The target is the 4-vinyl reductase 4VR domain-containing protein from a Thermoprotei archaeon.

Target sequence: MKTWEINRAGYRVTDYWAKASGLKGGDLAIVAFEAVKEFNWISDYEIVKFDLAKPDIMFRVWDLMDCTPFRGKEKKTTSHYFRGIVSGFISKLADKRIVFIETKCIAKGDPYCEFRTERTL

Starting minibinder: QNFSKKERRKILKILATGAIPMVKGLLKKVEKEIEEGDTEELQAHKKLLQQKLQNAENFFKKISQ

The two are predicted to dock like this:
Amino acid sequence: MKTWEINRAGYRVTDYWAKASGLKGGDLAIVAFEAVKEFNWISDYEIVKFDLAKPDIMFRVWDLMDCTPFRGKEKKTTSHYFRGIVSGFISKLADKRIVFIETKCIAKGDPYCEFRTERTL
Amino acid sequence: QNFSKKERRKILKILATGAIPMVKGLLKKVEKEIEEGDTEELQAHKKLLQQKLQNAENFFKKISQ
């Protein structure tokens, strides 16, 4: 699955969630993180920065299912799928293209996976 | 945000509808990686995602009653 296809999936599902729930922006982000925790996609999360307008967003997730089988076993990050989904998700919330980079990954031995918006214009 | 029990259940149902296809998407990605070069870690990943998918489907059925 190509990166743009993953991003599109995240964008489209977010559009559905926003329309069906009536939630938007940070409120939708919080319930979405709570839901992925409820589904055991992650064991916990922390939103460190959340500014849709700049944009500047940084968050952490524990025990990400994309990565747990590779914990401490890789030299590179293994969260490519989750990173693409969340980039599409936040792009829909912000109504502009937002791309995340992964700054930490449990596959590389970090204690959590950490994602931050790539600086743009 | 405070939601009533009914509102929380509705919101979780909505989010689960989108979440199940995303787990299926990740499982398909792992299955393709296995075809390209199987490893013990990839087999463990496939088994984990199958369990996550089953749990999510069970949760969806439970909250849809």

All structures and binding outcomes here are computed predictions, not measurements.

Is the binder predicted to bind the target better with Leu15Gly, in its first helix?

Result: No, worse. The binder's Leu15 lies against the target's Trp17, Val31 and Ala35, and its backbone hydrogen-bonds to Trp17. Glycine only grazes this patch, the hydrogen bond disappears, and the binder's Thr17 loses touch with the target's Tyr16. The nonpolar patch probably needs a side chain to cover it, and glycine may also loosen the helix. The starting design remains the incumbent, the best so far.

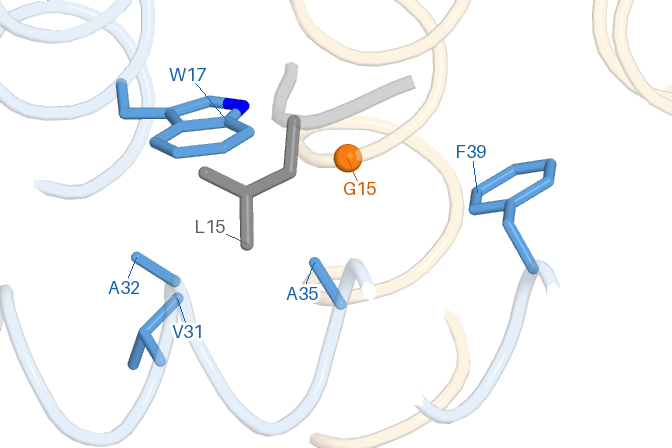
Leu15Gly near the target's Trp17, Val31 and Ala35, with the old side chain gray, the new one orange and target residues blue. Dashes in these pictures mark polar contacts in a single prediction; the description keeps to bonds found in a majority of the models.

Should His45Ser, in the second helix, go into an affinity-maturation round?

Result: No; it is predicted to undermine binding severely. The binder's His45 hydrogen-bonds to the backbone of the target's Met65 and rests against Asp66, Pro69 and Phe70. The mutant cannot be placed reliably on the target, so its contacts are unknown. Serine is plausibly too short to fill this space or reach that backbone.

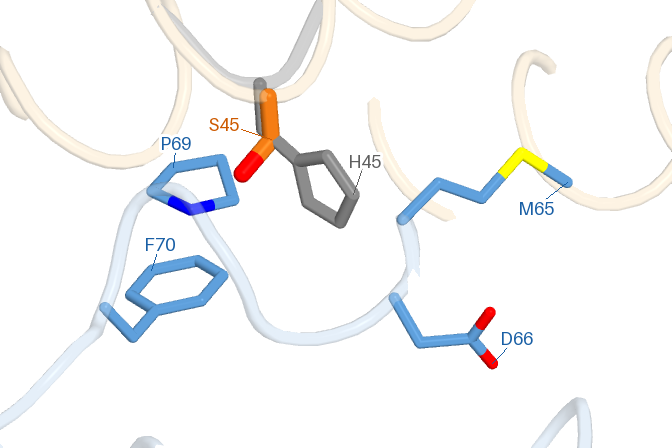
His45Ser laid onto the incumbent's pose, beside the target's Met65, Asp66, Pro69 and Phe70.

Is the Arg8Phe mutant expected to be a stronger binder than the incumbent?

Result: No, much weaker. Arg8, in the binder's first helix, only brushes the target's Glu38, yet with phenylalanine no dependable complex emerges. So faint a contact does not explain so large an effect, though a positive charge may suit this acidic neighborhood better than an aromatic ring does.

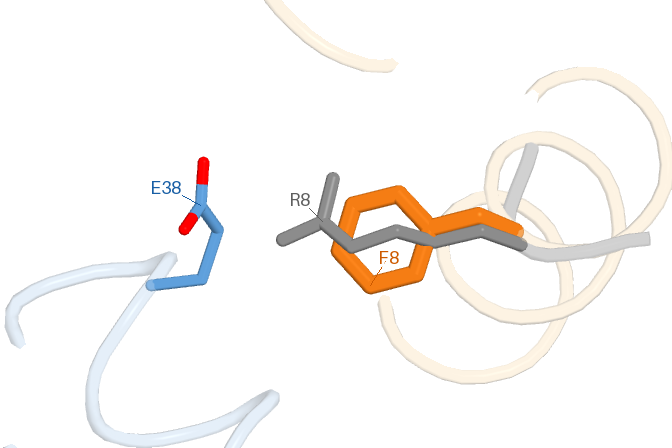
Arg8Phe laid onto the incumbent's pose, near the target's Glu38.

Were the binder to carry Thr17Ile/His45Asn, one mutation in each helix, how would it fare?

Result: Likely far worse than the incumbent. The binder's Thr17 touches the target's Tyr16, and His45 holds the loop at Met65, but the mutant has no trustworthy binding arrangement to compare. Since serine at position 45 is damaging by itself, the small, polar asparagine is a reasonable suspect. This pair cannot separate the two mutations, however.

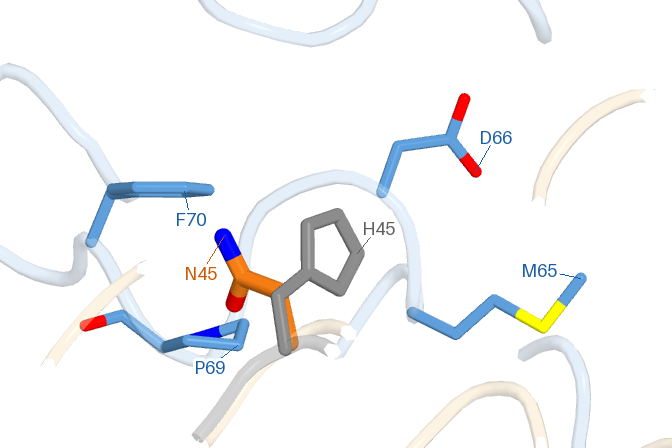
His45Asn laid onto the incumbent's pose, beside the target's Met65, Asp66, Pro69 and Phe70.

Is Leu42Phe, in the second helix, tolerated without loss of affinity?

Result: Yes, with predicted affinity about unchanged. The binder's Leu42 hardly reaches the target's Phe70, whereas phenylalanine settles against it. Aromatic rings often pair well, but this added contact appears to count for little. The incumbent keeps its leucine.

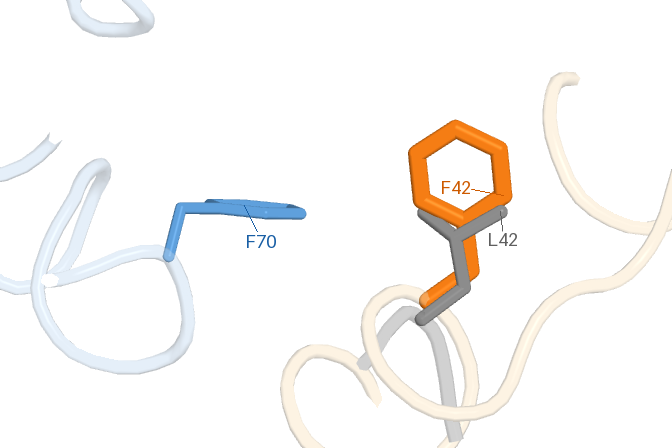
Leu42Phe next to the target's Phe70.

Does the modelled binder bind better with Glu41Asp, one position earlier in that helix?

Result: No, about the same. The binder's Glu41 leans on the target's Phe70 and forms a salt bridge with Lys73. Aspartate is a carbon shorter but keeps both the ring contact and the charge pairing, which fits the even outcome. Glu41 stays.

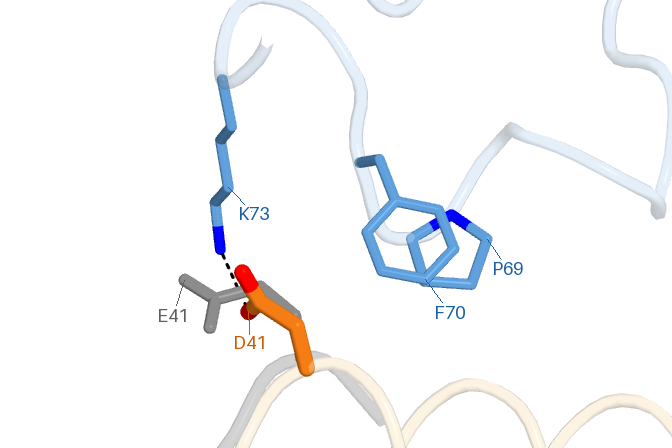
Glu41Asp with the target's Pro69, Phe70 and Lys73.

Should Glu41Gln go into an affinity-maturation round?

Result: Optional; predicted binding seems unaffected. Glutamine has glutamate's length without its charge, so it still meets the target's Phe70 but gives up the salt bridge to Lys73. That bridge seems to contribute little, as is common for charge pairs exposed to water. The incumbent is unchanged.

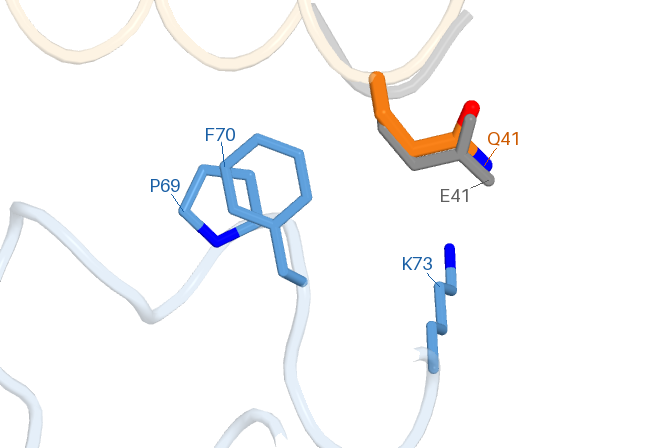
Glu41Gln with the target's Pro69, Phe70 and Lys73.

Is the Leu15Met mutant predicted to be a stronger binder than the incumbent?

Result: Yes, stronger. Methionine preserves leucine's backbone hydrogen bond to the target's Trp17 and its contacts with Trp17, Val31 and Ala35, then extends to Ala32 and Phe39. A longer, flexible chain probably covers this nonpolar patch more fully, which agrees with the loss seen for glycine. This mutant becomes the incumbent.

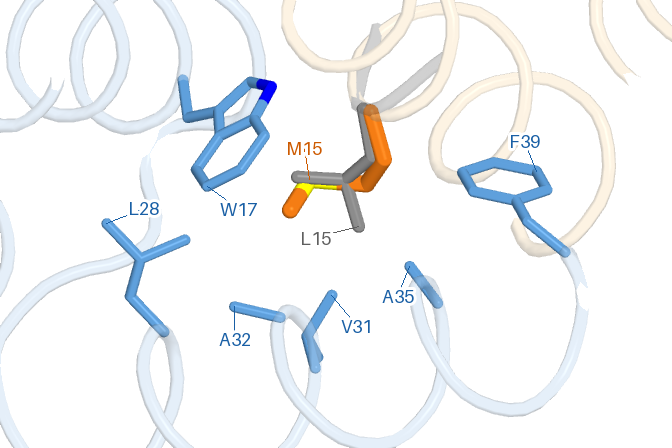
Leu15Met among the target's Trp17, Leu28, Val31, Ala32, Ala35 and Phe39.

Were the binder to carry Ala16Glu/Leu48Glu, one in each helix, how would it fare?

Result: Likely on par with the incumbent. The binder's Glu16 touches the target's Phe39, as alanine does. Glu48 exchanges leucine's contacts with Met65 and Pro69 for an approach to Asp66, a like charge.

The binder also repositions. Its Arg8 gains a salt bridge to Glu34, Ile11 meets Leu23 and Met15 reaches Leu28. Meanwhile Ile14 loses Tyr16 and its hydrogen bond to Trp17, and Ala19 leaves Trp41. Gains and losses may cancel, and neither mutation is kept.

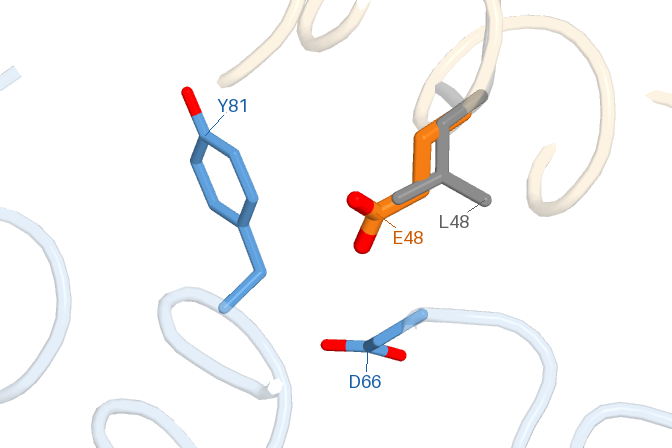
Leu48Glu near the target's Asp66 and Tyr81, with the old binder laid onto the new pose.

Is His45Ser tolerated without loss of affinity now that the binder carries Met15?

Result: No, predicted affinity falls sharply. The incumbent's His45 still bonds to the backbone of the target's Met65 and sits against Asp66, Pro69 and Phe70, and serine again leaves no credible placement. The improvement in the first helix apparently cannot make up for this loss in the second.

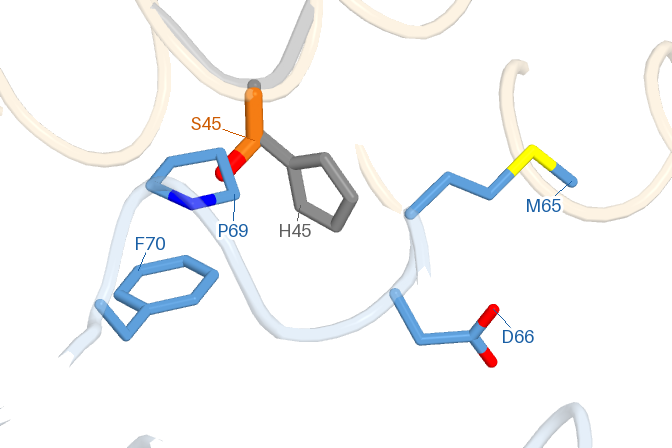
His45Ser laid onto the Met15 incumbent's pose, beside the target's Met65, Asp66, Pro69 and Phe70.

Is the binder predicted to bind better with Ile11Val/Met22Trp, both in the first helix?

Result: No, worse. The binder's Val11 makes firmer contact with the target's Val31 than isoleucine does. Trp22 retains methionine's contact with Ile85 and backbone hydrogen bond to Tyr81, but trades Val13 and Trp17 for Val36, Trp41, Tyr81 and Phe82. Touching more residues need not mean fitting better, and the rigid ring may sit awkwardly here. Neither mutation is tested alone, so the cause is uncertain.

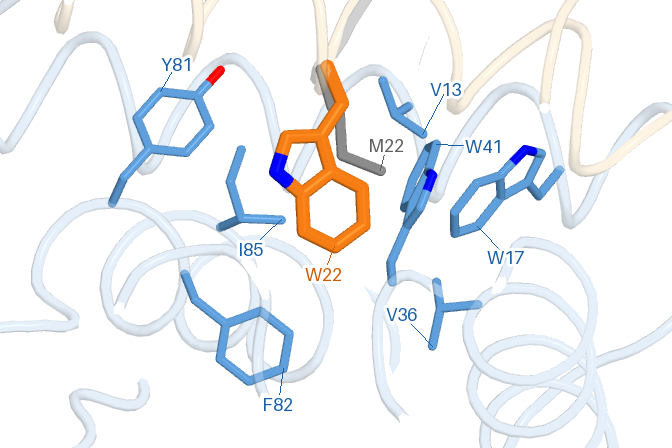
Met22Trp among the target's Val13, Trp17, Val36, Trp41, Tyr81, Phe82 and Ile85.

Should Leu26Met/Phe59Asn go into an affinity-maturation round?

Result: No; it is expected to weaken binding greatly. In the binder's first helix, Met26 keeps leucine's contacts with the target's Asp66 and Tyr81 and adds Met65. In the second, Asn59 makes no lasting contact where phenylalanine rests on Phe39. Losing nonpolar cover for Phe39 is a plausible cause, although Met26 cannot be cleared.

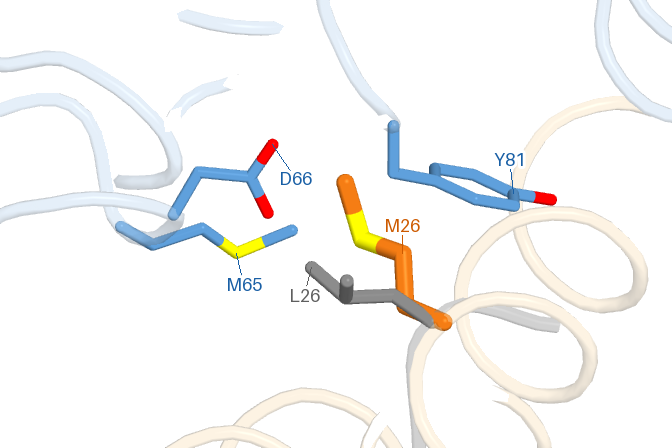
Leu26Met near the target's Met65, Asp66 and Tyr81.

Is the Thr17Ile/Ala56Val mutant predicted to be a stronger binder than the incumbent?

Result: Yes, much stronger. The binder's Ile17 touches the target's Tyr16 as threonine does, but with a wholly nonpolar side chain. In the second helix, Ala56 has no consistent partner, while valine reaches the target's Phe39 and Trp41.

The binder settles into a different position. Its Arg8 forms a salt bridge with Glu34, Ile11 meets Leu23 and Met22 meets Ala9. In exchange, Ile14 loses its hydrogen bond to Trp17, Met22 leaves that ring and Ala19 leaves Trp41. Added nonpolar contact with the target's aromatics may drive the gain, but the credit belongs to the pair. Both mutations join Met15 in the new incumbent.

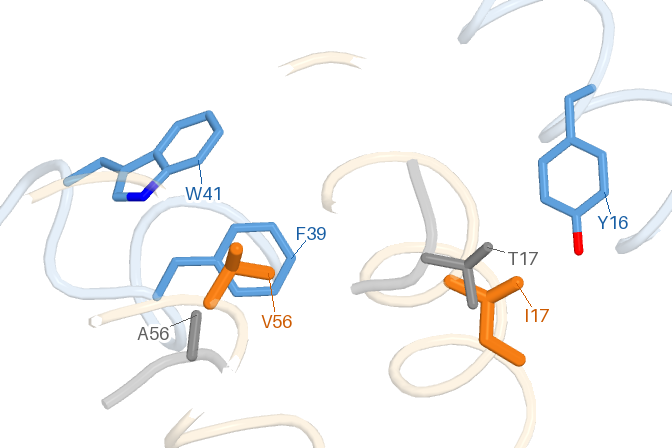
Thr17Ile and Ala56Val with the target's Tyr16, Phe39 and Trp41.

Were the binder to carry Phe59Ala, how would it fare?

Result: Likely on par with the incumbent. The binder's Phe59 lies against the target's Glu38 and Phe39. Alanine keeps only Phe39, and the binder's Asn55 loses its hydrogen bond to that residue's backbone. Unlike asparagine earlier, alanine maintains a nonpolar touch, and Val56 now covers Phe39 too, which may make the large ring dispensable. Phe59 is retained.

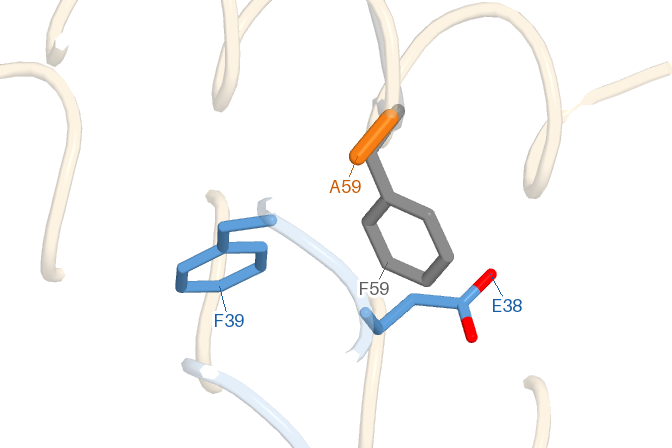
Phe59Ala beside the target's Glu38 and Phe39.

Is Gln51His, in the second helix, tolerated without loss of affinity?

Result: Yes, with essentially no change in computed affinity. The binder's Gln51 just skims the target's Met65, and the histidine ring lies more fully against it. As at position 42, firming up a marginal contact brings no evident benefit, and the incumbent stands.

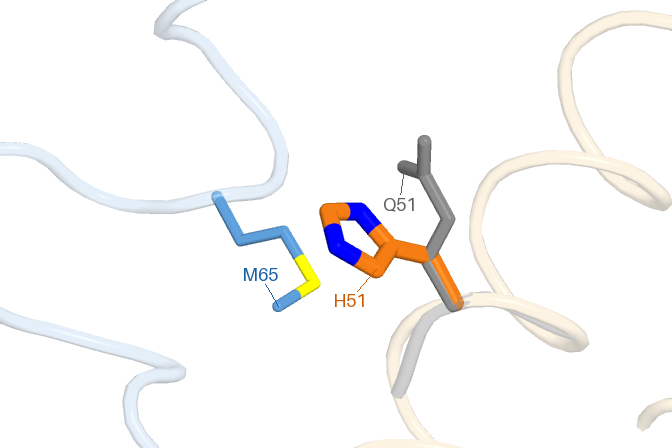
Gln51His next to the target's Met65.

Does the modelled binder bind better with His45Ile/Val56Ile?

Result: No, about the same. In the incumbent's present position, His45 touches and hydrogen-bonds to the target's Tyr81, having left the Met65 loop. Isoleucine keeps the contact without the bond. Ile56 meets Phe39 and Trp41 just as valine does. Elsewhere, the binder's Ile14, Met22 and Leu48 lose Tyr16, Trp41 and Tyr81, respectively.

Histidine is thus replaceable in this pairing, perhaps because isoleucine supplies nonpolar bulk that serine and asparagine lack, or because the surroundings have changed. The mutations are not adopted.

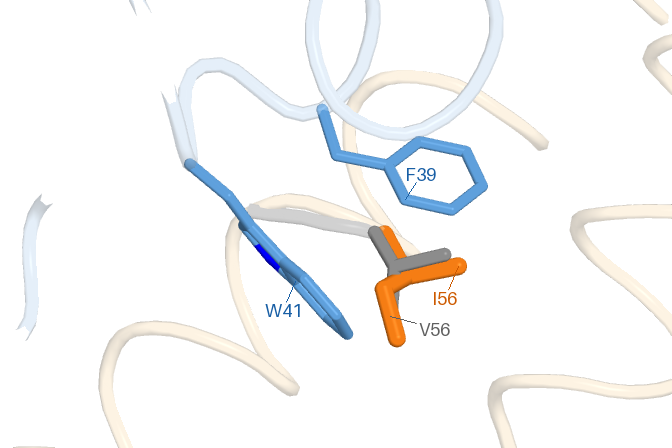
Val56Ile against the target's Phe39 and Trp41.

Should Lys29Val, in the first helix, go into an affinity-maturation round?

Result: Optional; binding is predicted to stay level. The binder's Lys29 touches the target's Met1 and forms a salt bridge with Glu5, but also lies near the target's positively charged Arg8. Valine keeps Met1 and removes attraction and repulsion together, which may offset each other. The binder's Ile14 also slips off Tyr16. Lys29 stays.

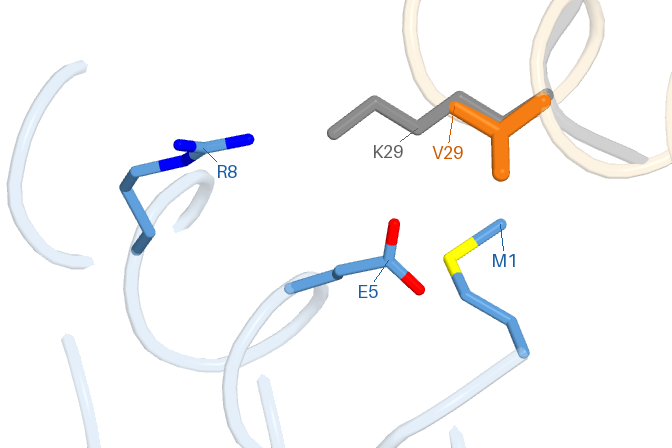
Lys29Val near the target's Met1, Glu5 and Arg8.

Is the Lys52Met mutant expected to be a stronger binder than the incumbent?

Result: No, equivalent. Lys52, in the binder's second helix, rests on the target's Trp41 and Met65, makes a backbone hydrogen bond with Trp41 and pairs with Asp66. Methionine retains all but the salt bridge, while the binder's Ile14 loses Tyr16 and Asn55 loses its bond to the Phe39 backbone. Lysine's long carbon chain may matter more here than its charge. The incumbent is kept.

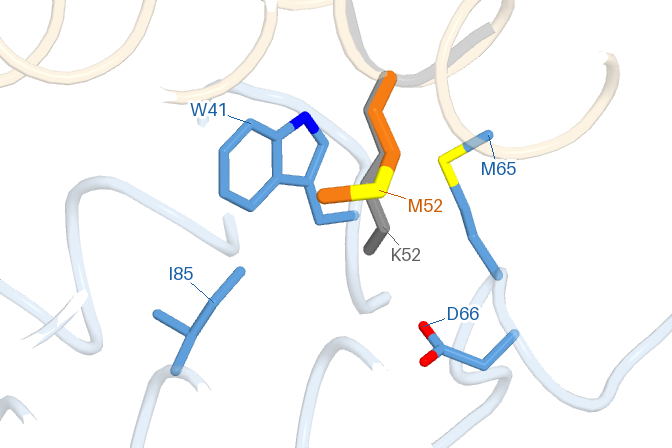
Lys52Met among the target's Trp41, Met65, Asp66 and Ile85.

The best design overall carries Leu15Met/Thr17Ile/Ala56Val. It is predicted to bind far better than the starting design, with a confidently modelled interface.

Final minibinder: QNFSKKERRKILKIMAIGAIPMVKGLLKKVEKEIEEGDTEELQAHKKLLQQKLQNVENFFKKISQ

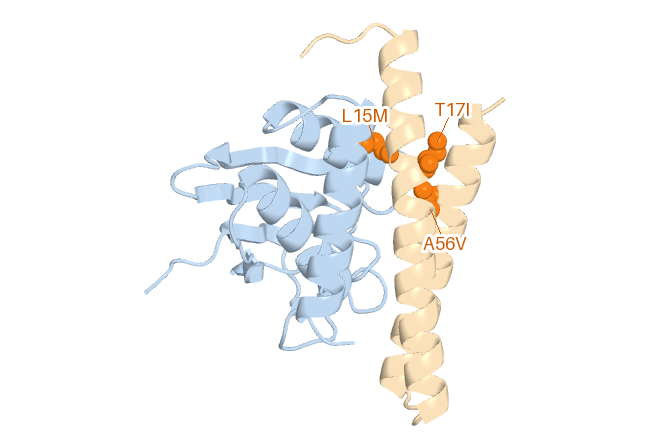
The whole final complex, with the target pale blue, the binder pale orange and the side chains that differ from the start as orange spheres.

For this target, the predictions favor nonpolar side chains fitted to its aromatic and aliphatic surface. At binder position 15 they prefer methionine, which spreads over the target's Trp17, Leu28, Val31, Ala32 and Ala35. They also favor Ile17 against the target's Tyr16 together with Val56 against Phe39 and Trp41, a benefit seen only as a pair. Met22 completes this core among the target's Ala9, Val13, Trp41 and Ile85.

Around the core, the predictions support keeping the binder's Arg8, which ends up paired with the target's Glu34 and Glu38. They favor a sizeable residue at 45, histidine or possibly isoleucine, against Tyr81, a long chain at 52 across Trp41 and Met65, and a nonpolar residue at 59 beside Phe39. Charge at positions 29, 41 and 52 appears optional, and extra contact at 42 or 51 brings no predicted gain.

The predictions argue against glycine at 15, phenylalanine at 8 and serine at 45. Asparagine at 45 or 59 and tryptophan at 22 also call for caution, though each appears only alongside another mutation.